# Mutating a minibinder against a DUF6998 domain-containing protein

The target is a DUF6998 domain-containing protein from Alphaproteobacteria.

Target sequence: MALKLSSKTNSQLLALIADCQNELRSRDVIQSANIVGDLAETYVCSALGLKRQGKSAKGVDAVGPDGTRYEIKGRRLTPWNKSRQLSALRGLDQKPFDVLAGVLFDERFQVQRAALIPYQVVRKRAGPMPRVNAHRFLLKDIVWDMPGVIDITDNVRKAEQAL

Starting binder: DAEKRALGRAIADFVIEESGKDYTFSVQYDDQENSWVVILEGADDDVIEVHFPNDEDLSSFEVFYKDKDLNTYLVSVTKNGSGYDLTQVRIN

Folding the sequences together gives this model.
């Protein structure tokens, strides 16, 4: 039987949101209120066999078996927010990662596209942010055509489906 | 939020005029970052995003954008009555 949302009060809808988020948290699919970022980390780490580094402020999001350092960013595309921005890439000039893993999600949180982007591609294309030591990178479709960029869409979707 | 959309239009018009390129644009609230974004779209995946803060006081501030050729521009924005004065410098 499908859930009938139109019959719910605002309080009942908010309780469902809380219950759904709590369940995803109990499954370790998300770890915070940042659903998009957490999904990206969970799926990419599962897809590539990466060791998640946790909440350390000094480290990258994950490390591969060969020691490759991954920064992982997610972006949800919706009709009201079509920005392709991946930010904040802090301290970018100090080469804080070797690879940026970028994941685009659709409005319903399904994986749309994903890429592994070498640091040199990120550094060349990222723009500065005002008043902070950080950059933003636009995950445009043309990025998948750039040398060294690896399409991991199928890998990330397979991880999404296994969960 | 009428003022944020007017500001976004002013930024878009400025970037279009400075570039001489045929962009369409939209001004959107970026709820993931709690900011505003001007998205300019041209041919062949030529997309520019200009992000500005969701602040109550935007009388004087700076934004950055990159064009398709990776030229980076620092845009200075100053409110002038009911309009805006914009200037830019290329920084790379």
């Amino acid at each position: 039987m499908a859930l009938k949302l139109s019959s719910k009060t605002n309080s009942q809808l908010l309780a469902l949101i809380a219950d759904c988020q709590n369940e995803l948290r109990s499954r370790d699919v998300i770890q915070s209120a940042n659903i998009v970022g957490d999904l990206a980390e969970t799926y990419v780490c599962s897809a590539l066999g990466l060791k998640r580094q946790g909440k350390s402020a000094k480290g990258v999001d994950a490390v591969g078996p060969d020691g490759t350092r991954y920064e992982i960013k997610g972006r949800r595309l919706t009709p009201w927010n079509k920005s392709r921005q991946l930010s904040a890439l802090r301290g970018l000039d100090q080469k804080p990662f070797d690879v940026l893993a970028g994941v685009l999600f659709d409005e319903r949180f399904q994986v749309q596209r994903a890429a592994l982007i070498p640091y040199q591609v990120v550094r060349k294309r990222a723009g500065p942010m005002p008043r902070v030591n950080a950059h933003r990178f636009l995950l445009k479709d043309i990025v998948w055509d750039m040398p060294g960029v690896i399409d991991i869409t199928d890998n990330v979707r397979k991880a999404e489906q296994a969960l | 939020d009428a003022e944020k959309r007017a500001l976004g239009r002013a930024i878009a018009d400025f970037v279009i005029e400075e570039s001489g390129k045929d962009y369409t644009f939209s001004v959107q609230y970026d709820d993931q970052e709690n900011s505003w974004v001007v998205i300019l779209e041209g041919a062949d995946d030529d997309v520019i995003e200009v992000h500005f803060p969701n602040d109550e006081d935007l009388s004087s501030f700076e934004v950055f954008y990159k064009d398709k050729d990776l030229n980076t521009y620092l845009v200075s924005v100053t409110k002038n009555g009911s309009g805006y004065d914009l200037t830019q410098v290329r920084i790379n």

All structures and binding outcomes here are computed predictions, not laboratory measurements.

## Phenylalanine 64 to tyrosine

The binder's Phe64, on strand 4, rests against the target's Pro128, Met129 and Pro130. What does adding a hydroxyl do?

Predicted binding is essentially unchanged. Tyrosine covers the same residues, suggesting that either ring suits this nonpolar patch. The parent sequence, meaning the best design so far, changes only when a mutant improves on it.

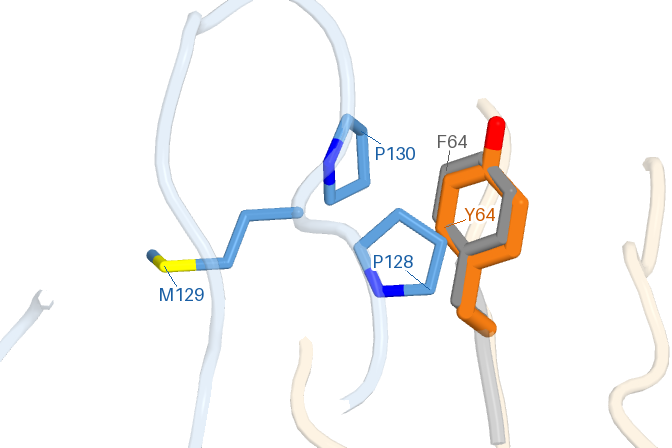
Phenylalanine 64 to tyrosine beside Pro128, Met129 and Pro130, with the old side chain gray, the new one orange and target residues blue. Here and below, any dashes link polar atoms that lie close in one sampled model; the text follows the consensus of the predictions, so the two can differ.

## Glutamine 32 to glutamate, histidine 51 to threonine, isoleucine 91 to phenylalanine

The binder's loop residue Gln32 hydrogen-bonds to the target's Gly74 backbone and lies against Arg75. His51, on strand 3, contacts the target's Gln85 and Arg136, while Ile91 grazes Pro128. How does changing all three play out?

The mutant is predicted to diminish binding. Thr51 keeps the Arg136 contact and Phe91 settles against Pro128, but Glu32 loses both of glutamine's contacts. Glutamate cannot donate a hydrogen bond to a backbone carbonyl, which may matter, though no mutation is isolated.

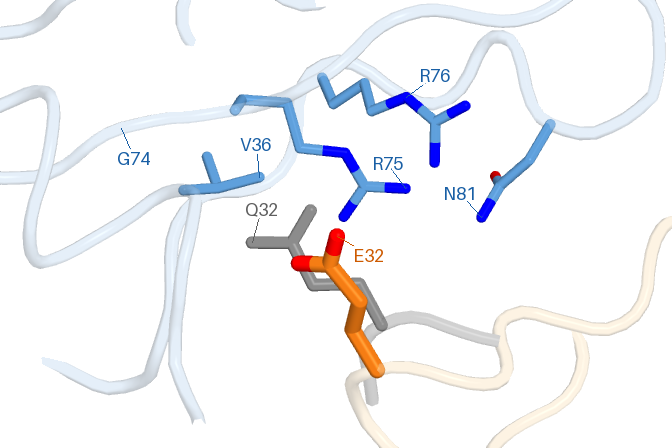
Glutamine 32 to glutamate, with the target's Gly74, Arg75 and Arg76.

## Glutamate 49 to histidine

On strand 3, the binder's Glu49 hydrogen-bonds to the target's Ser83 and Arg84 backbone and touches Leu138. Can histidine take its place?

This mutation is predicted to diminish binding sharply. His49 touches the same residues but makes neither hydrogen bond, although the binder's His51 picks up Ser83. Losing those bonds and a negative charge on an arginine-rich surface probably explains the drop.

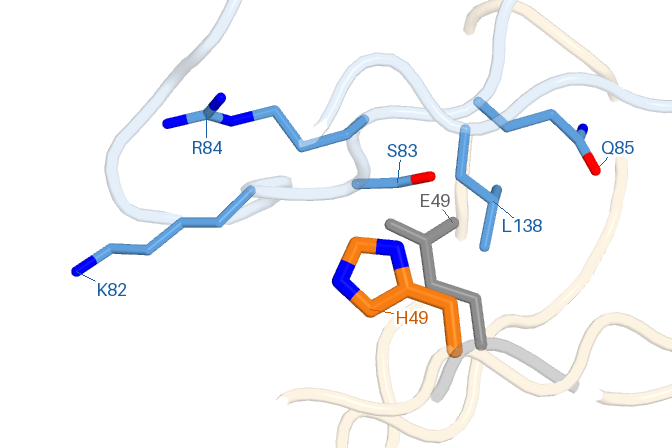
Glutamate 49 to histidine, with the target's Ser83, Arg84 and Leu138.

## Aspartate 45 to glutamate

The binder's Asp45 sits in a loop without a lasting target contact. Does a longer acid change anything?

The prediction stays about level. Glu45 approaches the like-charged Asp145 of the target, apparently at little cost.

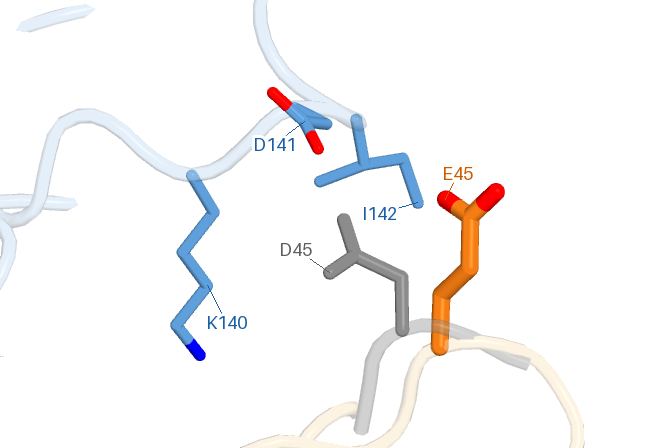
Aspartate 45 to glutamate, with the target's Lys140, Asp141 and Ile142.

## Aspartate 31 to valine

Asp31, in a binder loop, hydrogen-bonds to the target's Asn81. What happens with a nonpolar side chain here?

Valine is predicted to diminish binding. It finds no steady partner, and the binder's Gln32 slips off the target's Arg75. Despite new contacts with the target's Trp80 and Gln85 elsewhere, the loop seems to need its polar anchor.

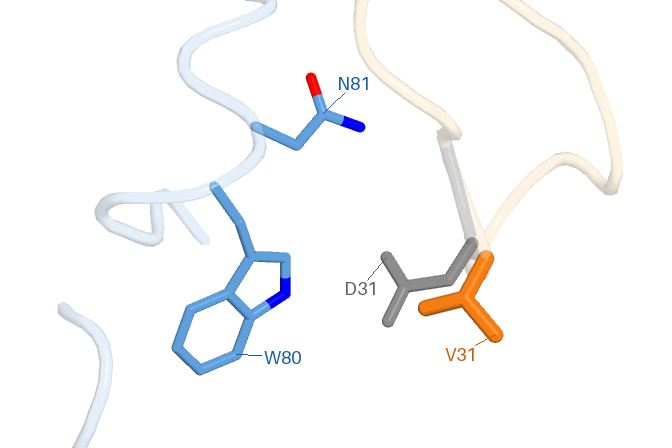
Aspartate 31 to valine, with the target's Trp80 and Asn81.

## Glutamate 33 to arginine, glutamate 62 to leucine, lysine 66 to threonine

The binder's Glu33 brushes the target's Arg75, Gln85 and Ser87, and Glu62 brushes Pro130. Lys66, on strand 4, lies along the target's Arg125 to Gly127. What follows from replacing these three charged residues?

Together the mutations are predicted to diminish binding greatly. No reliable bound arrangement emerges, so contacts cannot explain why. Making the binder more positive against a basic surface is one possible cause.

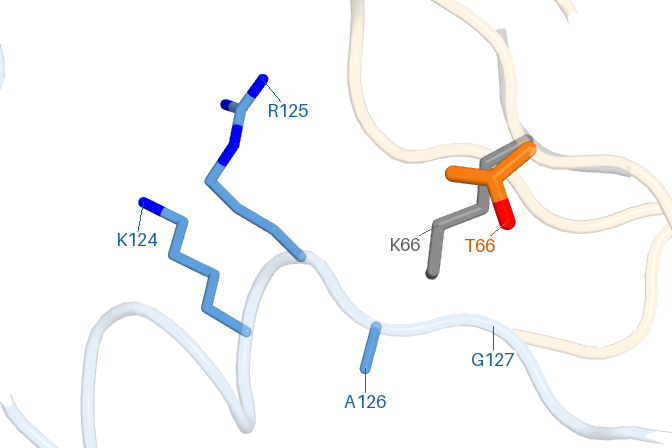
Lysine 66 to threonine, overlaid on the parent's pose near the target's Arg125, Ala126 and Gly127.

## Valine 37 to threonine, glutamate 49 to aspartate, phenylalanine 64 to glutamine

The binder's Val37 just reaches the target's Ser83, Glu49 bonds to Ser83 and Arg84, and Phe64 covers Pro128 to Pro130. Will shorter or more polar replacements serve?

The model predicts greatly diminished binding and cannot place the binder with confidence. Aspartate may fall short of glutamate's partners, and glutamine lacks a ring to lay against the prolines, but the effects cannot be separated.

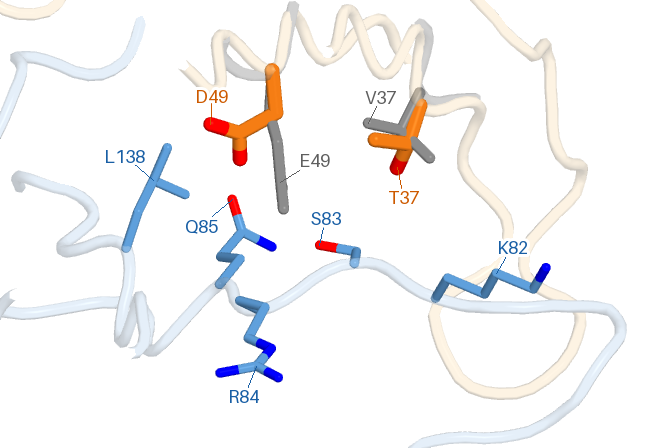
Glutamate 49 to aspartate and valine 37 to threonine, overlaid on the parent's pose near the target's Ser83, Arg84 and Leu138.

## Glutamate 49 to glutamine

Glutamine resembles the binder's Glu49 in shape but is neutral. Is that enough for the site at the target's Ser83, Arg84 and Leu138?

The swap is predicted to diminish binding. Gln49 retains both hydrogen bonds and the packing, so the charge itself probably contributes. This fits the larger loss with histidine, which gives up the bonds as well.

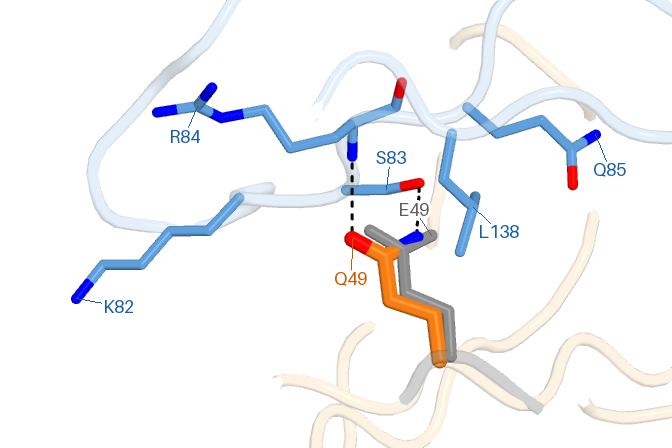
Glutamate 49 to glutamine, with the target's Ser83, Arg84 and Leu138.

## Glutamine 32 to histidine, aspartate 45 to threonine, leucine 70 to glutamate

The binder's Gln32 engages the target's Gly74 and Arg75, and Asp45 is free. Leu70, on strand 5, leans on the target's Lys124 and Arg125. How does this trio fare?

Binding is predicted to diminish steeply. Glu70 forms a salt bridge with Arg125, but leucine's packing disappears and the binder's strand 4 loses contacts too. His32 misses the Gly74 bond, and Thr45 remains free. The bridge apparently cannot offset these losses.

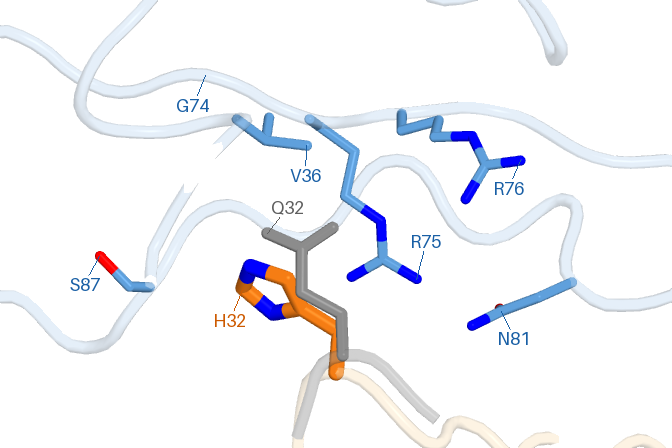
Glutamine 32 to histidine, with the target's Gly74, Arg75 and Arg76.

## Serine 26 to glutamate, phenylalanine 64 to tyrosine, lysine 66 to valine

Ser26, on the binder's strand 1, has no steady partner. Phe64 covers the target's Pro128 to Pro130, and Lys66 runs beside Arg125 to Gly127. What does this combination do?

It is predicted to boost binding strongly and becomes the parent sequence. Glu26 forms a salt bridge with the target's Lys82, and Tyr64 keeps its packing while its backbone bonds to Arg136. Val66 makes little contact but removes a positive charge near the target's Arg125. Since tyrosine alone was neutral, the other two mutations probably matter, singly or in combination.

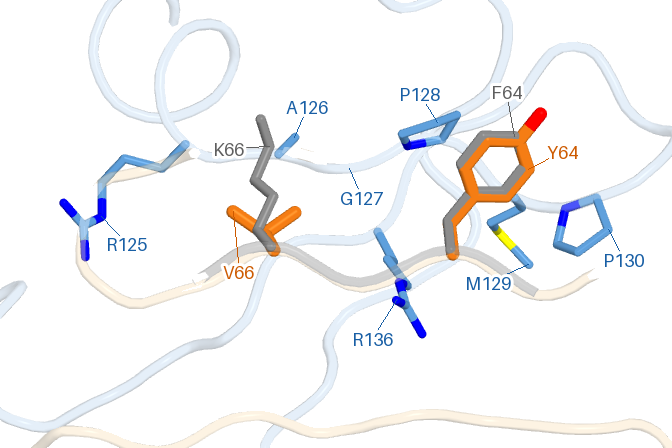
Phenylalanine 64 to tyrosine and lysine 66 to valine, with the target's Arg125 to Pro130 and Arg136.

## Valine 47 to isoleucine

The binder's Val47, on strand 3, sits against the target's Lys140. What difference does one more carbon make?

Isoleucine is predicted to diminish binding. It still touches Lys140, while polar contacts elsewhere come and go, leaving no clear explanation.

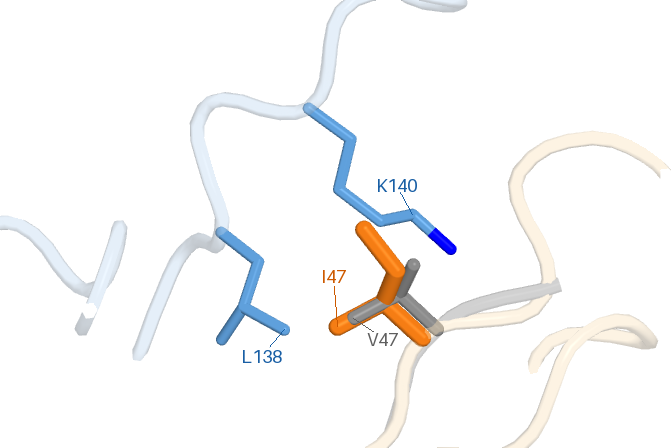
Valine 47 to isoleucine, with the target's Leu138 and Lys140.

## Glutamine 32 to glutamate, valine 47 to phenylalanine, tyrosine 64 to isoleucine

The binder's Gln32 bonds to the target's Gly74, Val47 meets Lys140, and Tyr64 spans Pro128 to Pro130 and bonds to Arg136. What comes of exchanging all three?

Diminished binding is the prediction. Phe47 adds contact with the target's Arg84 and a backbone bond to Lys140. However, Glu32 drops the Gly74 bond, and Ile64 loses Met129 and Arg136. Either loss could contribute.

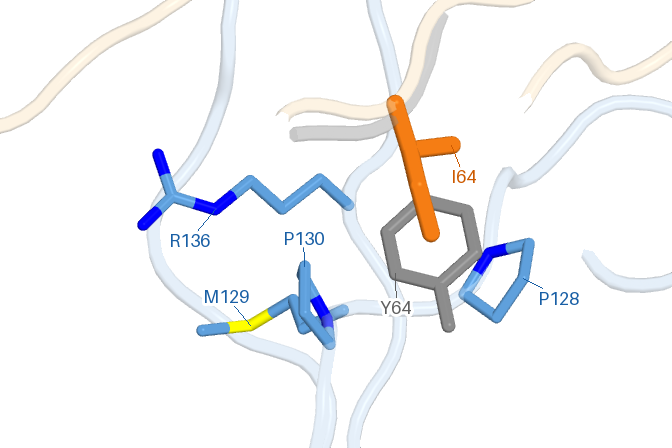
Tyrosine 64 to isoleucine, with the target's Pro128, Met129, Pro130 and Arg136.

## Histidine 51 to threonine

In the current parent sequence, His51 hydrogen-bonds to the target's Ser83 and Gln85. What does threonine do on its own?

The mutation is predicted to boost binding, and it is carried forward. Thr51 gives up those bonds and nestles against the target's Arg136. The binder's Glu49 now reaches Gln85, and Gln32 gains a bond to the target's Arg76 backbone. A smaller side chain may let the surfaces settle together, a benefit perhaps masked by its earlier companions or background.

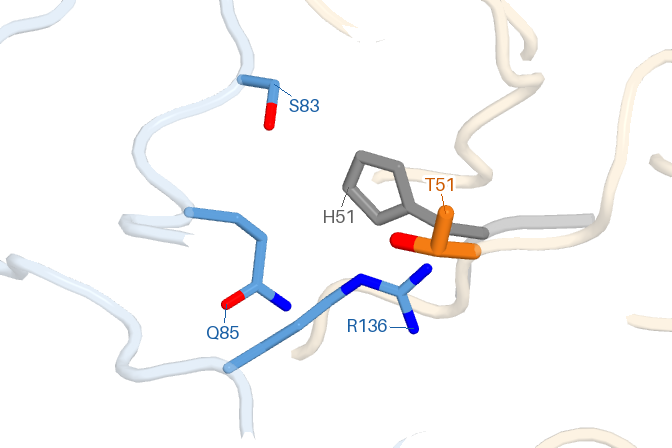
Histidine 51 to threonine, with the target's Ser83, Gln85 and Arg136.

## Lysine 4 to tyrosine, valine 66 to aspartate, leucine 70 to aspartate

The binder's helical Lys4 has no steady target contact, Val66 skims the target's Arg125 to Gly127, and Leu70 presses on Lys124 and Arg125. How do a new ring and two acids perform?

They are predicted to diminish binding markedly. Tyr4 finds no partner, while Asp66 and Asp70 form salt bridges with the target's Arg136 and Arg125, respectively. Yet the packing of Leu70 and Thr51 vanishes, along with Gln32's bond to Gly74. Again, charge pairing seems a poor substitute for fit.

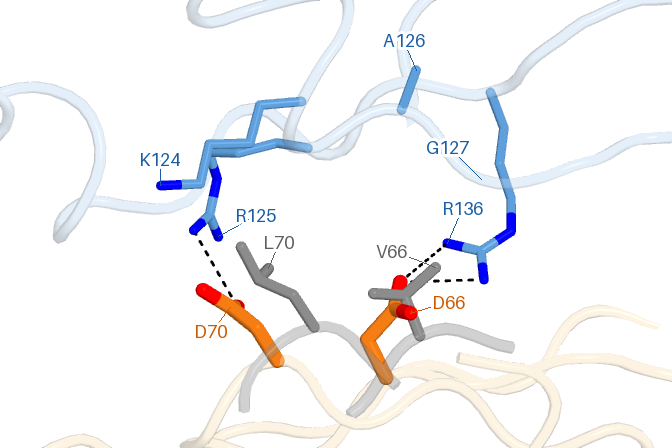
Valine 66 to aspartate and leucine 70 to aspartate, with the target's Lys124, Arg125 and Arg136.

## Glutamine 28 to tyrosine, aspartate 45 to phenylalanine, threonine 51 to aspartate

On strand 1, the binder's Gln28 hydrogen-bonds to the target's backbone at Pro79 and Lys82. Asp45 grazes the target's Lys140, and Thr51 meets Arg136. Where do these replacements lead?

Predicted binding diminishes a great deal. Tyr28 bonds to the Lys82 and Ser83 backbone, Asp51 pairs with Arg136, and Phe45 has no steady partner. The binder shifts, losing contacts made by its Gln32, Ile39 and Glu49. Tyrosine's bulk could be responsible, though it is not tested alone.

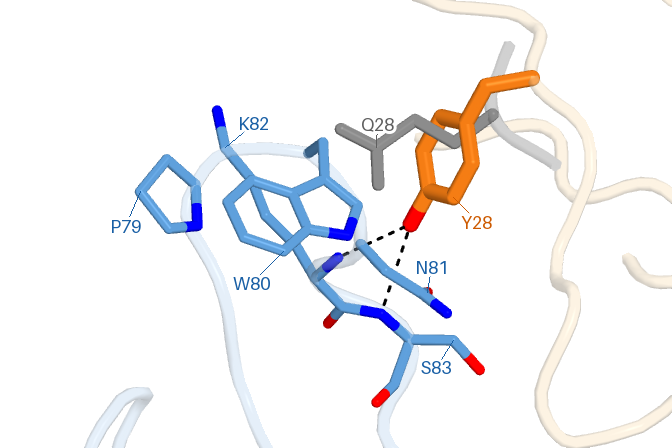
Glutamine 28 to tyrosine, with the target's Pro79 to Ser83.

## Glutamate 26 to asparagine, aspartate 31 to tryptophan, leucine 70 to isoleucine

The binder's Glu26 pairs with the target's Lys82, Asp31 bonds to Asn81, and Leu70 contacts Lys124 and Arg125. What is the effect of these three mutations?

The mutant is predicted to diminish binding heavily. Ile70 preserves leucine's contacts, but Asn26 loses the salt bridge and Trp31 trades the Asn81 bond for contact with the target's Trp80. The binder's Gln28 and Gln32 each lose a backbone bond, suggesting that this polar network works as a unit.

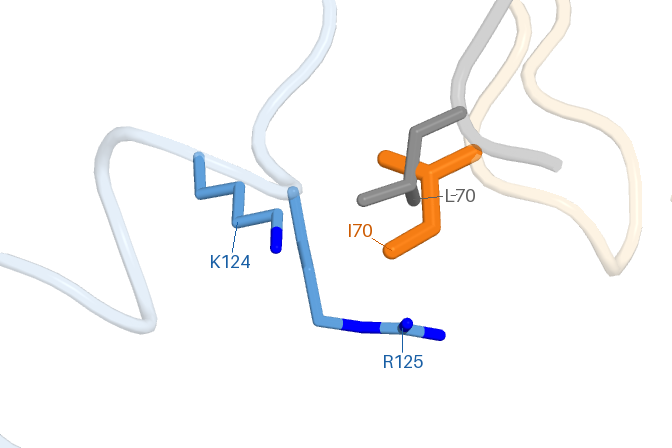
Leucine 70 to isoleucine, with the target's Lys124 and Arg125.

## What the target wants from a binder

The best design combines serine 26 to glutamate, histidine 51 to threonine, phenylalanine 64 to tyrosine and lysine 66 to valine. It is predicted to bind far better than the start.

Final binder: DAEKRALGRAIADFVIEESGKDYTFEVQYDDQENSWVVILEGADDDVIEVTFPNDEDLSSFEVYYVDKDLNTYLVSVTKNGSGYDLTQVRIN

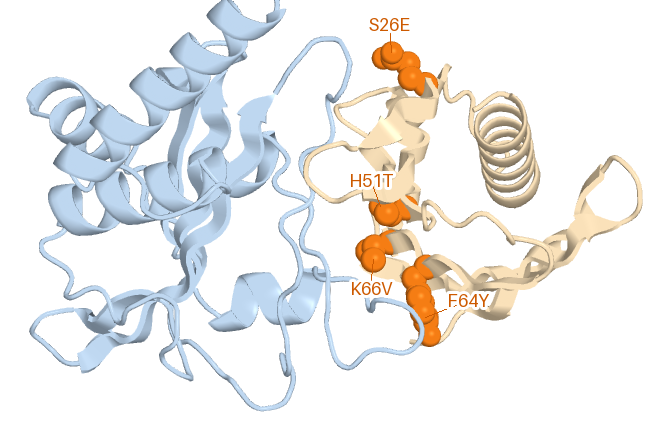
The final complex, with the target pale blue, the binder pale orange and side chains that differ from the start as orange spheres.

The predictions favor a polar network around the target's Gly74 to Gln85. The binder's acidic Glu26 and Asp30 pair with Lys82 and Arg75, Asp31 bonds to Asn81, and the amides of Gln28 and Gln32 engage the target's backbone. Binder position 49 does best as glutamate, with both its charge and its hydrogen bonds.

Elsewhere, the predictions favor close packing: valine at binder position 47 against Lys140, threonine at 51 against Arg136, an aromatic ring at 64 over Pro128 to Pro130, and leucine at 70 along Lys124 and Arg125. Valine at 66 is supported only as part of a combination.

They disfavor neutralizing the binder's Glu49, making position 31 nonpolar and enlarging Val47. Combined mutants also caution against replacing the two glutamines, or trading packing for salt bridges simply because the target surface is basic.